# Substitutions in a nanobody against Branchiostoma DCDC2

The target is the DCDC2 protein of Branchiostoma, possibly a single domain of it.

Target sequence: MSSLQAAQAVRTVHIHKNGDKFQDPKKFVVNQRQCPDMDTFLDEVTKKMGPTSRGPLRRIHTPNTGHQVPHLQDLQPGQHYVAAGNERFEKMK

Starting nanobody, numbered sequentially along the chain: EVQLVESGGGLVQAGGSLRLSCVASGIISSSSWLAWYRQPPGNERDWVATITRRSTYYADSVKGRFTVSRDNAKNTLYLQMNSLEPEDTATYYCWDSSRDIWGQGTLVTVSS

Predicted starting complex, target first:
């Protein structure tokens, strides 16, 4: 694999837990060779950040508008996202 | 067309144990998250436990007492409930994340 392809396949994102304005965001490295889909990634996020009262983190949202990010490849390097369980998205204040 | 059917509920005294089963009528993806929820009488449905391909997660109120497991060959989700308390009285539902479908529920009553 070329060094350019490795850089594009590996990226860092910042994840906030939905509804928890006191927990600092955590940095996660997304490596699509080891983590093929959003469900696998969110399982890892849940292990590190813990579930909400409504369950493990199963959705990723954009922080300002709350649009769901449906696919792992749509996560952009350096960006902040909100992970949520089965509860409604809450805008960050 | 896939349906989830819970079973194993019943009346049990506090401190007792029950094992719930949830059988799917069709194939459930091995990557699907499967969960148990419960609805106490007159209350909202609460999350109990989730099993993913690699991990299990539990609500704080049931940690150490309940164990979720799955048998993919049988399309079956289980909930082992030990050290039951009256507060565990509820209708228990299973949920499949990939289809966003729920079972009909099985009633668990824990008497003091």
């Amino acid at each position: 694999m070329s060094s350019l392809q490795a850089a594009q396949a590996v990226r860092t994102v910042h994840i906030h837990k939905n509804g928890d304005k006191f927990q600092d965001p955590k940095k996660f490295v997304v490596n699509q060779r080891q983590c093929p889909d959003m469900d696998t990634f969110l399982d890892e996020v849940t292990k590190k950040m813990g579930p909400t009262s409504r369950g493990p983190l199963r959705r990723i949202h954009t922080p300002n508008t709350g649009h769901q990010v449906p696919h792992l490849q749509d996560l952009q390097p350096g960006q902040h996202y909100v992970a949520a369980g089965n509860e409604r998205f809450e805008k960050m204040k | 067309e896939v349906q989830l059917v819970e079973s194993g509920g019943g009346l049990v005294q506090a401190g007792g144990s029950l094992r719930l089963s949830c059988v799917a009528s069709g194939i459930i993806s091995s990557s699907s998250w499967l969960a148990w929820y419960r609805q106490p009488p007159g209350n909202e449905r609460d999350w109990v436990a989730t099993i993913t391909r690699r991990s299990t997660y539990y609500a704080d109120s049931v940690k150490g007492r309940f164990t979720v497991s799955r048998d993919n060959a049988k399309n079956t989700l289980y909930l082992q409930m030990n050290s039951l308390e009256p507060e565990d009285t509820a209708t228990y539902y299973c949920w499949d994340s990939s289809r966003d479908i729920w079972g009909q529920g099985t009633l668990v009553t824990v008497s003091s």

All structures and binding effects described here are inferred by computation rather than observed.

## Round 1: Y57R

The binder's Y57, in CDR2, hydrogen-bonds to the side chain and backbone of target D43 and rests against T46, K47 and P56. When Y57R is introduced, the predicted complex is much weaker than the starting design, which remains the reference. The variant has no reliable docked position. A flexible, charged arginine is probably a poor replacement for a flat ring, especially near target K47.

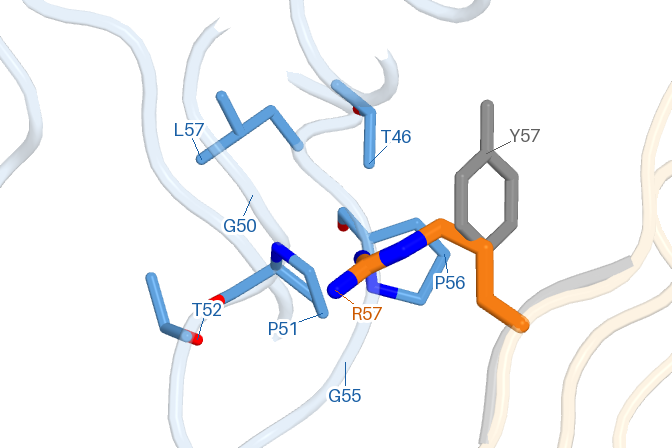
Y57R laid onto the earlier design's pose near target T46, P51 and P56, with the old side chain gray, the new one orange and target residues blue. Here and below, any dashes link polar atoms that lie close in one sampled model; the text follows the consensus of the predictions, so the two can differ.

## Round 2: W33H, Y57F and S98D

In CDR1, W33 covers target D39, L42, D43, P56, L57 and R58. The binder's Y57 bonds to target D43, while S98, in CDR3, makes no lasting contact. The outcome of the three substitutions is a large predicted gain in binding, and this becomes the reference.

H33 touches only target R58, F57 packs on D43, T46, K47 and P56 without hydrogen bonding, and D98 stays clear. Elsewhere, the binder's R53 gains a salt bridge to target D39 and its R54 a hydrogen bond to T40, while its W95 leaves R58. CDR2 may be settling better against the target helix, but this round cannot apportion the credit.

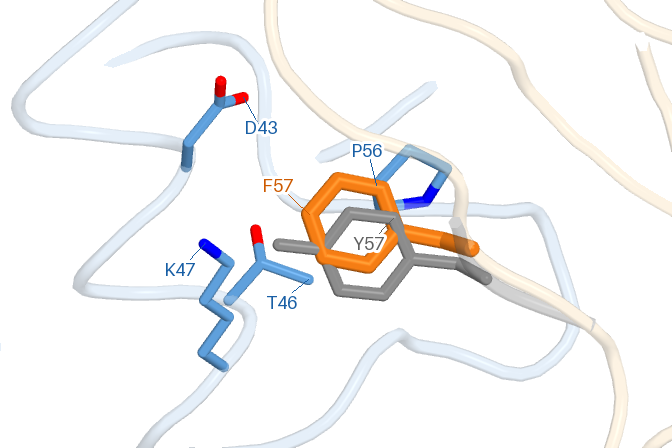
Y57F with target D43, T46, K47 and P56.

## Round 3: T52D

The binder's T52, in CDR2, hydrogen-bonds to target D43. The sequence containing T52D is predicted to bind far more loosely and is set aside. No dependable pose emerges, plausibly because a hydrogen-bond donor has become a negative charge facing another aspartate.

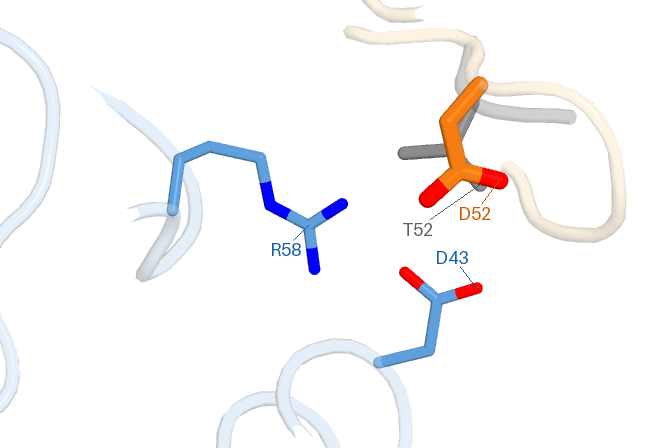
T52D laid onto the earlier design's pose, with target D43 and R58.

## Round 4: T52I

The same threonine, with its bond to target D43, now becomes isoleucine. With T52I, the modelled complex is much weaker than the reference, which stands. Again the binder cannot be placed with confidence. Isoleucine is uncharged, so repulsion cannot explain both losses; the common factor is a larger side chain lacking the hydroxyl.

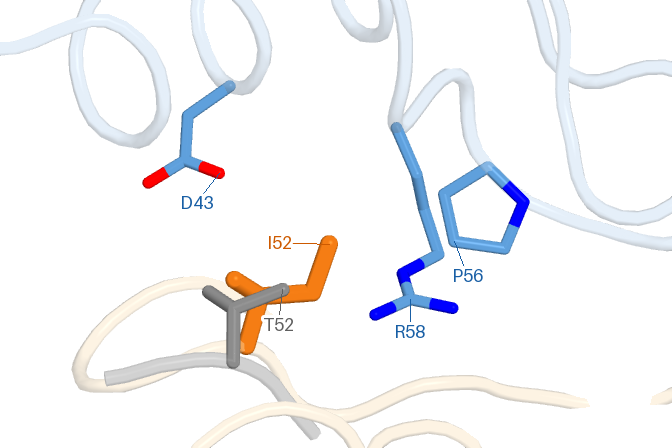
T52I with target D43, P56 and R58.

## Round 5: S55N

The binder's S55, also in CDR2, hydrogen-bonds to target D43 and K47. The outcome of S55N is a predicted gain in binding, and the substitution is carried forward. N55 keeps those bonds and also packs against D43, although the binder's F57 loses touch with K47. An amide can both donate to a carboxylate and accept from a lysine, and its extra bulk probably improves the fit.

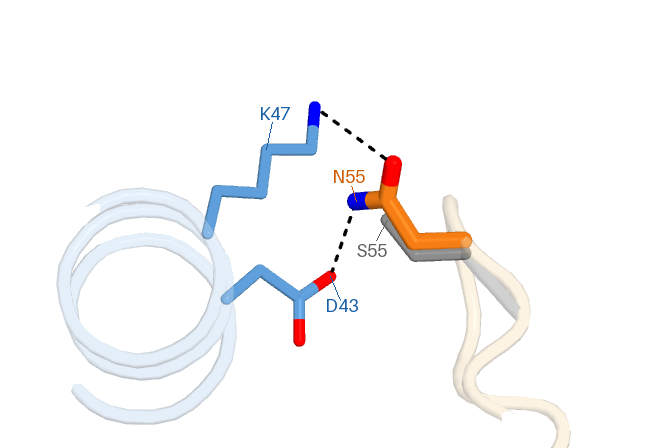
S55N with target D43 and K47.

## Round 6: R53N

The binder's R53 forms a salt bridge from CDR2 to target D39. The sequence containing R53N is expected to bind much more loosely, so arginine stays. N53 has no persistent partner, and presumably lacks both the reach and the charge to hold the aspartate.

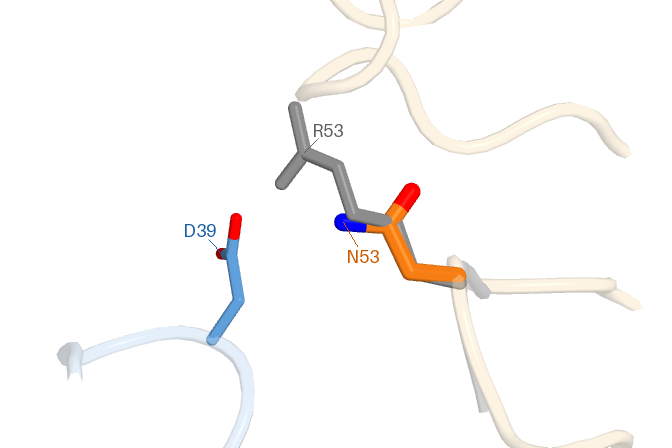
R53N with target D39.

## Round 7: R54I

Next along CDR2, the binder's R54 hydrogen-bonds to target T40. When R54I is introduced, the predicted complex is weaker, and the reference is unchanged. I54 only grazes target D43, and a new contact between the binder's H33 and target D39 does not compensate. A long polar side chain seems better suited to this acidic stretch of helix.

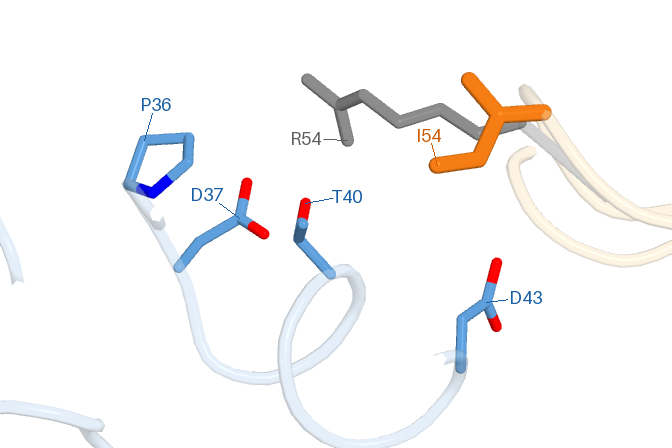
R54I with target P36, D37, T40 and D43.

## Round 8: S32G, R53K and N55L

The binder's S32, in CDR1, brushes target D39, its R53 pairs with that same aspartate, and its N55 bonds to D43 and K47. The outcome of this combination is a large predicted loss of binding, and none of it is kept. G32 and K53 make no stable contact, while L55 touches D43 and K47 without bonding. Lysine preserves the charge but not the salt bridge, though its share of the loss cannot be separated out.

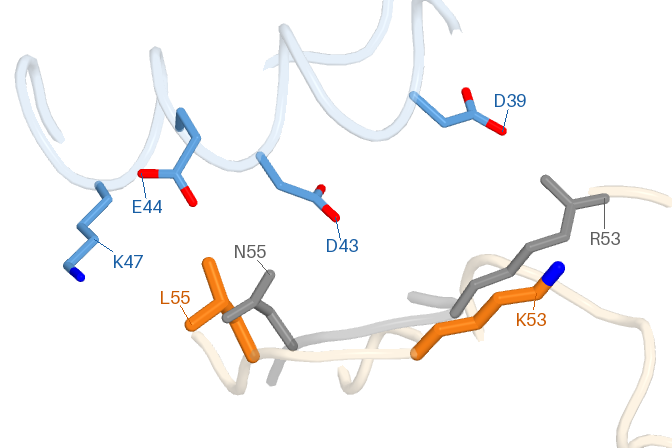
N55L and R53K with target D39, D43, E44 and K47.

## Round 9: N55L

Here only the binder's N55, which bonds to target D43 and K47, is replaced. The sequence containing N55L binds far more loosely in the prediction, so asparagine remains. Leucine still packs against both residues, but probably screens their charges from water while offering no hydrogen bond in return. This substitution alone could account for the previous round's loss.

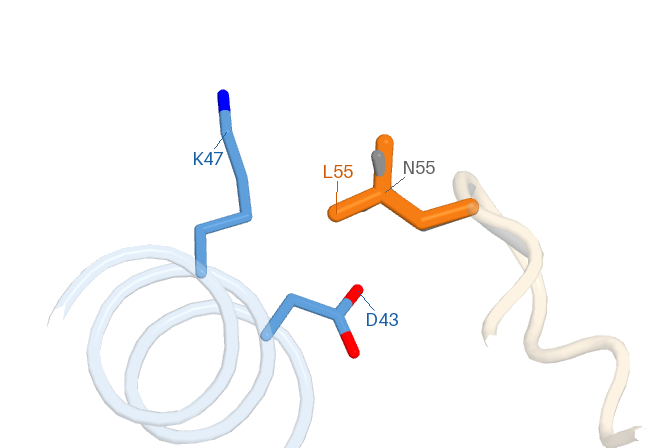
N55L with target D43 and K47.

## Round 10: F57S

The binder's F57 lies against target D43, T46 and P56. When F57S is introduced, the computed complex is much weaker, and the variant is dropped. It yields no trustworthy pose. Serine is likely too small to span the helix and the proline, and together with the arginine result this argues for a ring here.

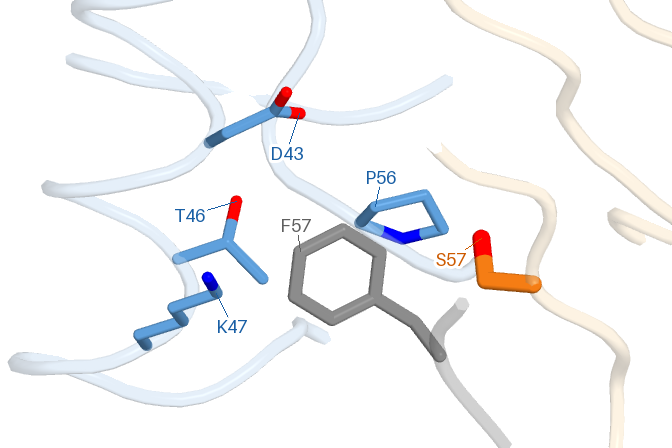
F57S with target D43, T46, K47 and P56.

## Round 11: T50V

The binder's T50, in CDR2, packs on target P56. The outcome of T50V is a large predicted loss of binding, leaving the reference in place. The binder's position becomes uncertain. Valine has almost the same shape as threonine, so the hydroxyl may matter, although the contacts show no hydrogen bond to the target that would explain it.

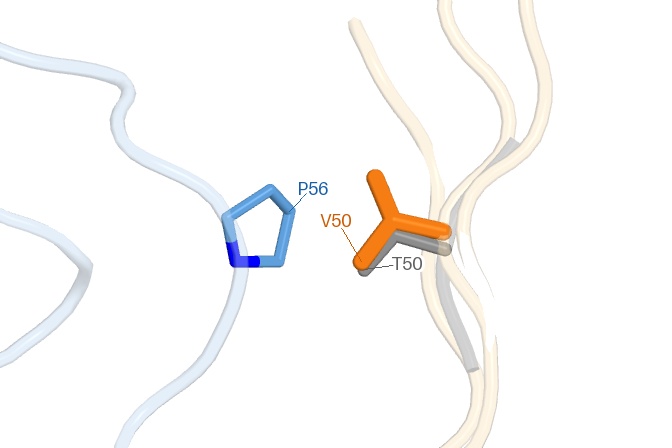
T50V with target P56.

## Round 12: F57Y

This substitution restores the original tyrosine where the binder's F57 meets target D43, T46 and P56. The sequence containing F57Y is predicted to bind much more loosely, and phenylalanine is retained.

Y57 hydrogen-bonds to D43 and still touches T46 and P56, but neither it nor the binder's N55 now packs on D43. The hydroxyl may disturb a close fit around an aspartate that already has partners. This suggests that Y57F contributed in round 2, although position 55 has changed since then.

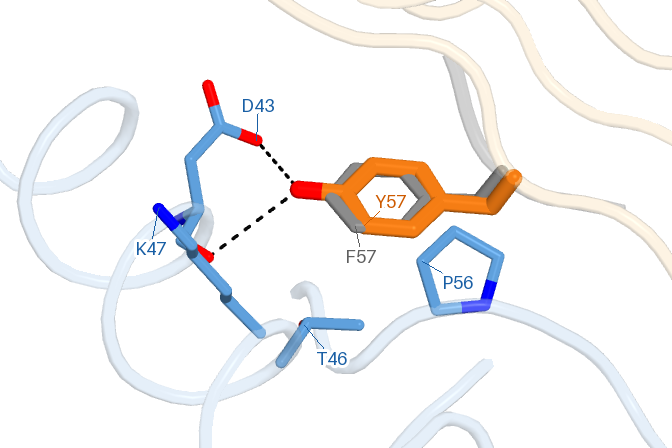
F57Y with target D43, T46, K47 and P56.

## Round 13: H33L

The binder's H33 rests against target R58. With H33L, the modelled complex is weaker, so histidine stays. L33 touches the same arginine, and the contacts do not explain the difference. A flat, polar ring may simply suit that neighbor better than a branched hydrocarbon.

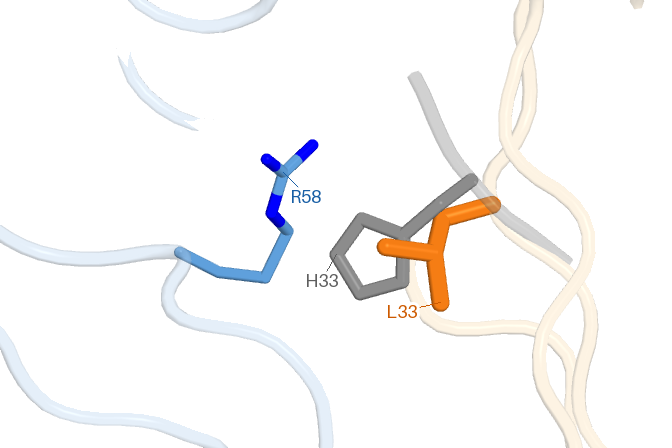
H33L with target R58.

## Round 14: T50S

The binder's T50, sitting on target P56, now loses its methyl group. The outcome of T50S is a predicted gain in binding, and this design becomes the reference. S50 still touches P56, and the binder's H33 now reaches the proline too. Serine keeps the hydroxyl that valine lacked, and its smaller size may let P56 nestle closer.

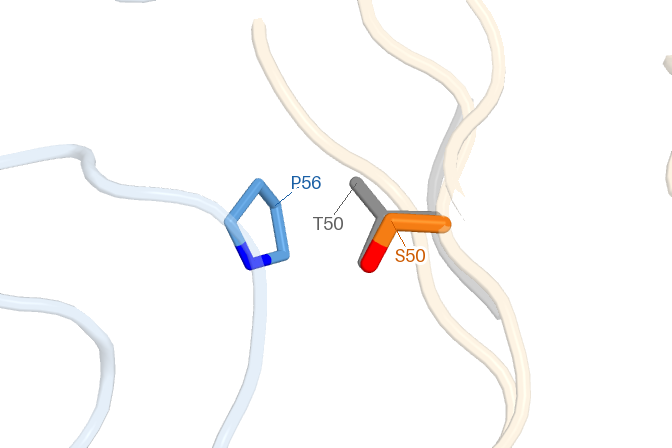
T50S with target P56.

## Round 15: S32Y, S50L and T52D

The binder's S32 lightly touches target D39, its S50 packs on P56, and its T52 bonds to and packs on D43. The sequence containing all three substitutions is expected to bind far more loosely and is discarded. No convincing pose is found. T52D did much the same alone, so little can be concluded about the added bulk at positions 32 and 50.

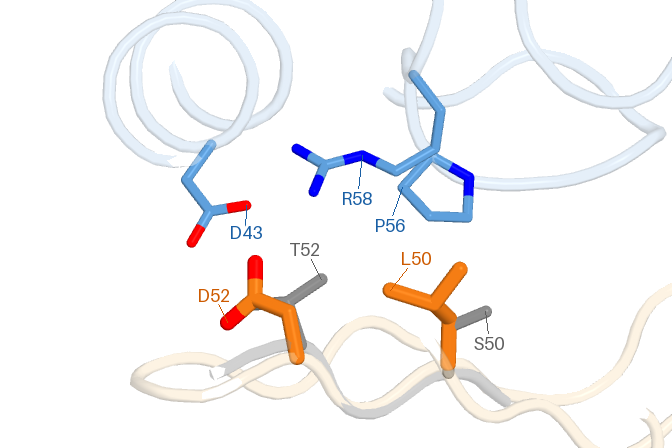
T52D and S50L laid onto the earlier design's pose, with target D43, P56 and R58.

## Round 16: N55I

The binder's N55 still hydrogen-bonds to target D43 and K47. When N55I is introduced, the predicted complex is weaker, and the reference holds. Like leucine, isoleucine touches both residues but bonds to neither. The penalty is milder, though against a different reference, and both results point to a need for polarity.

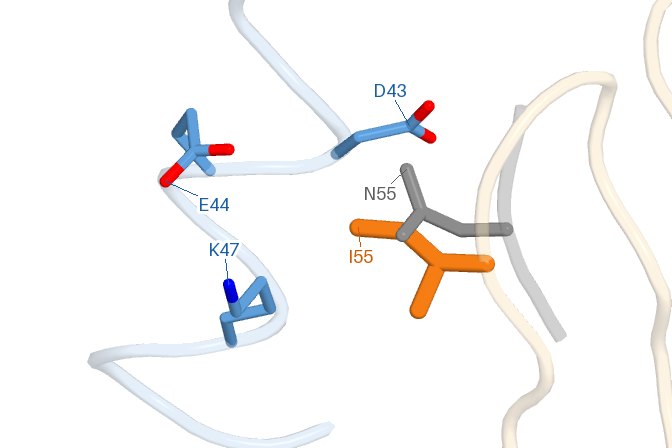
N55I with target D43, E44 and K47.

## Round 17: S50N, Y58F and W95E

The binder's S50 contacts target P56, its Y58 in CDR2 skims P51, and its W95 in CDR3 packs on N86. The outcome of these substitutions is a large predicted loss of binding, and they are not adopted.

N50 stays on P56, F58 has no regular contact, and E95 hydrogen-bonds to N86. Meanwhile the binder's H33 loses P56, and its framework Y37 loses the bond to N86. Crowding at the proline and removal of the tryptophan ring are both plausible causes, but neither is isolated.

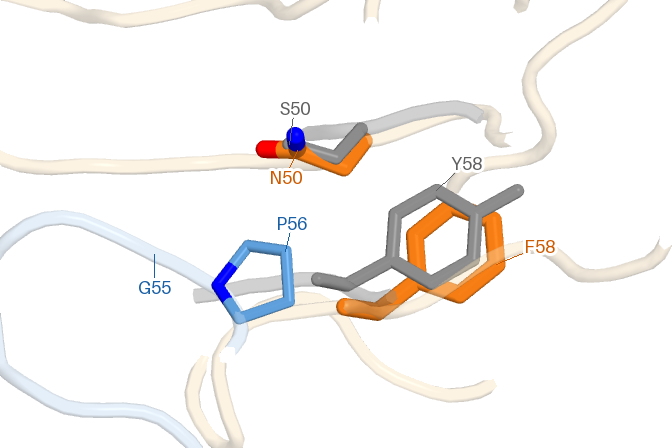
S50N and Y58F with target G55 and P56.

## The resulting design

The best design is that of round 14, carrying W33H, T50S, S55N, Y57F and S98D. It is predicted to bind far better than the starting nanobody, and its interface is modelled with confidence.

Final sequence: EVQLVESGGGLVQAGGSLRLSCVASGIISSSSHLAWYRQPPGNERDWVASITRRNTFYADSVKGRFTVSRDNAKNTLYLQMNSLEPEDTATYYCWDSDRDIWGQGTLVTVSS

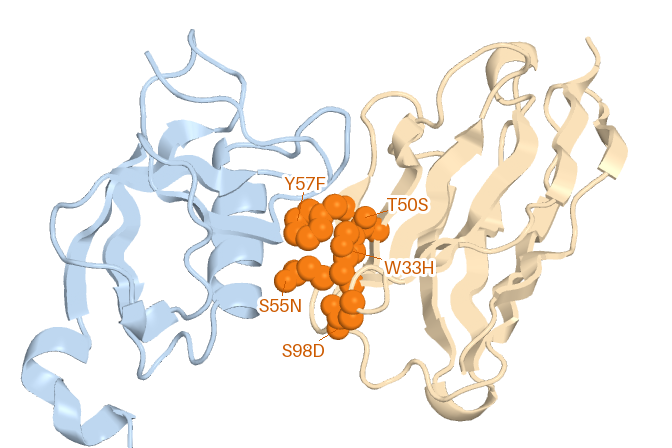
The whole final complex, with the target pale blue, the binder pale orange and side chains that differ from the start as orange spheres.

## What this target wants from a binder

The predictions favor compact polar side chains around target D43: threonine at binder position 52 and asparagine at 55, which also engages target K47. Beside them, phenylalanine at 57 covers target D43, T46 and P56. Around the proline they prefer a small hydroxyl side chain at binder position 50, with serine the best tried, and histidine over leucine at 33, which also meets target R58.

The binder's framework holds the target loop. W47 packs on target P51, R54, G55 and P56, while Y37, R45 and D46 all engage target R54. The binder's Y37 and W95 also contact target N86. None of these was varied alone, so their importance is inferred from the structure. Arginines at binder positions 53 and 54 are favored too, although their bonds to target D39 and T40 are not among the established contacts of the final model.

The predictions argue against an acid or a larger hydrocarbon at binder position 52, hydrophobic side chains at 55, valine at 50, and arginine, serine or even tyrosine at 57.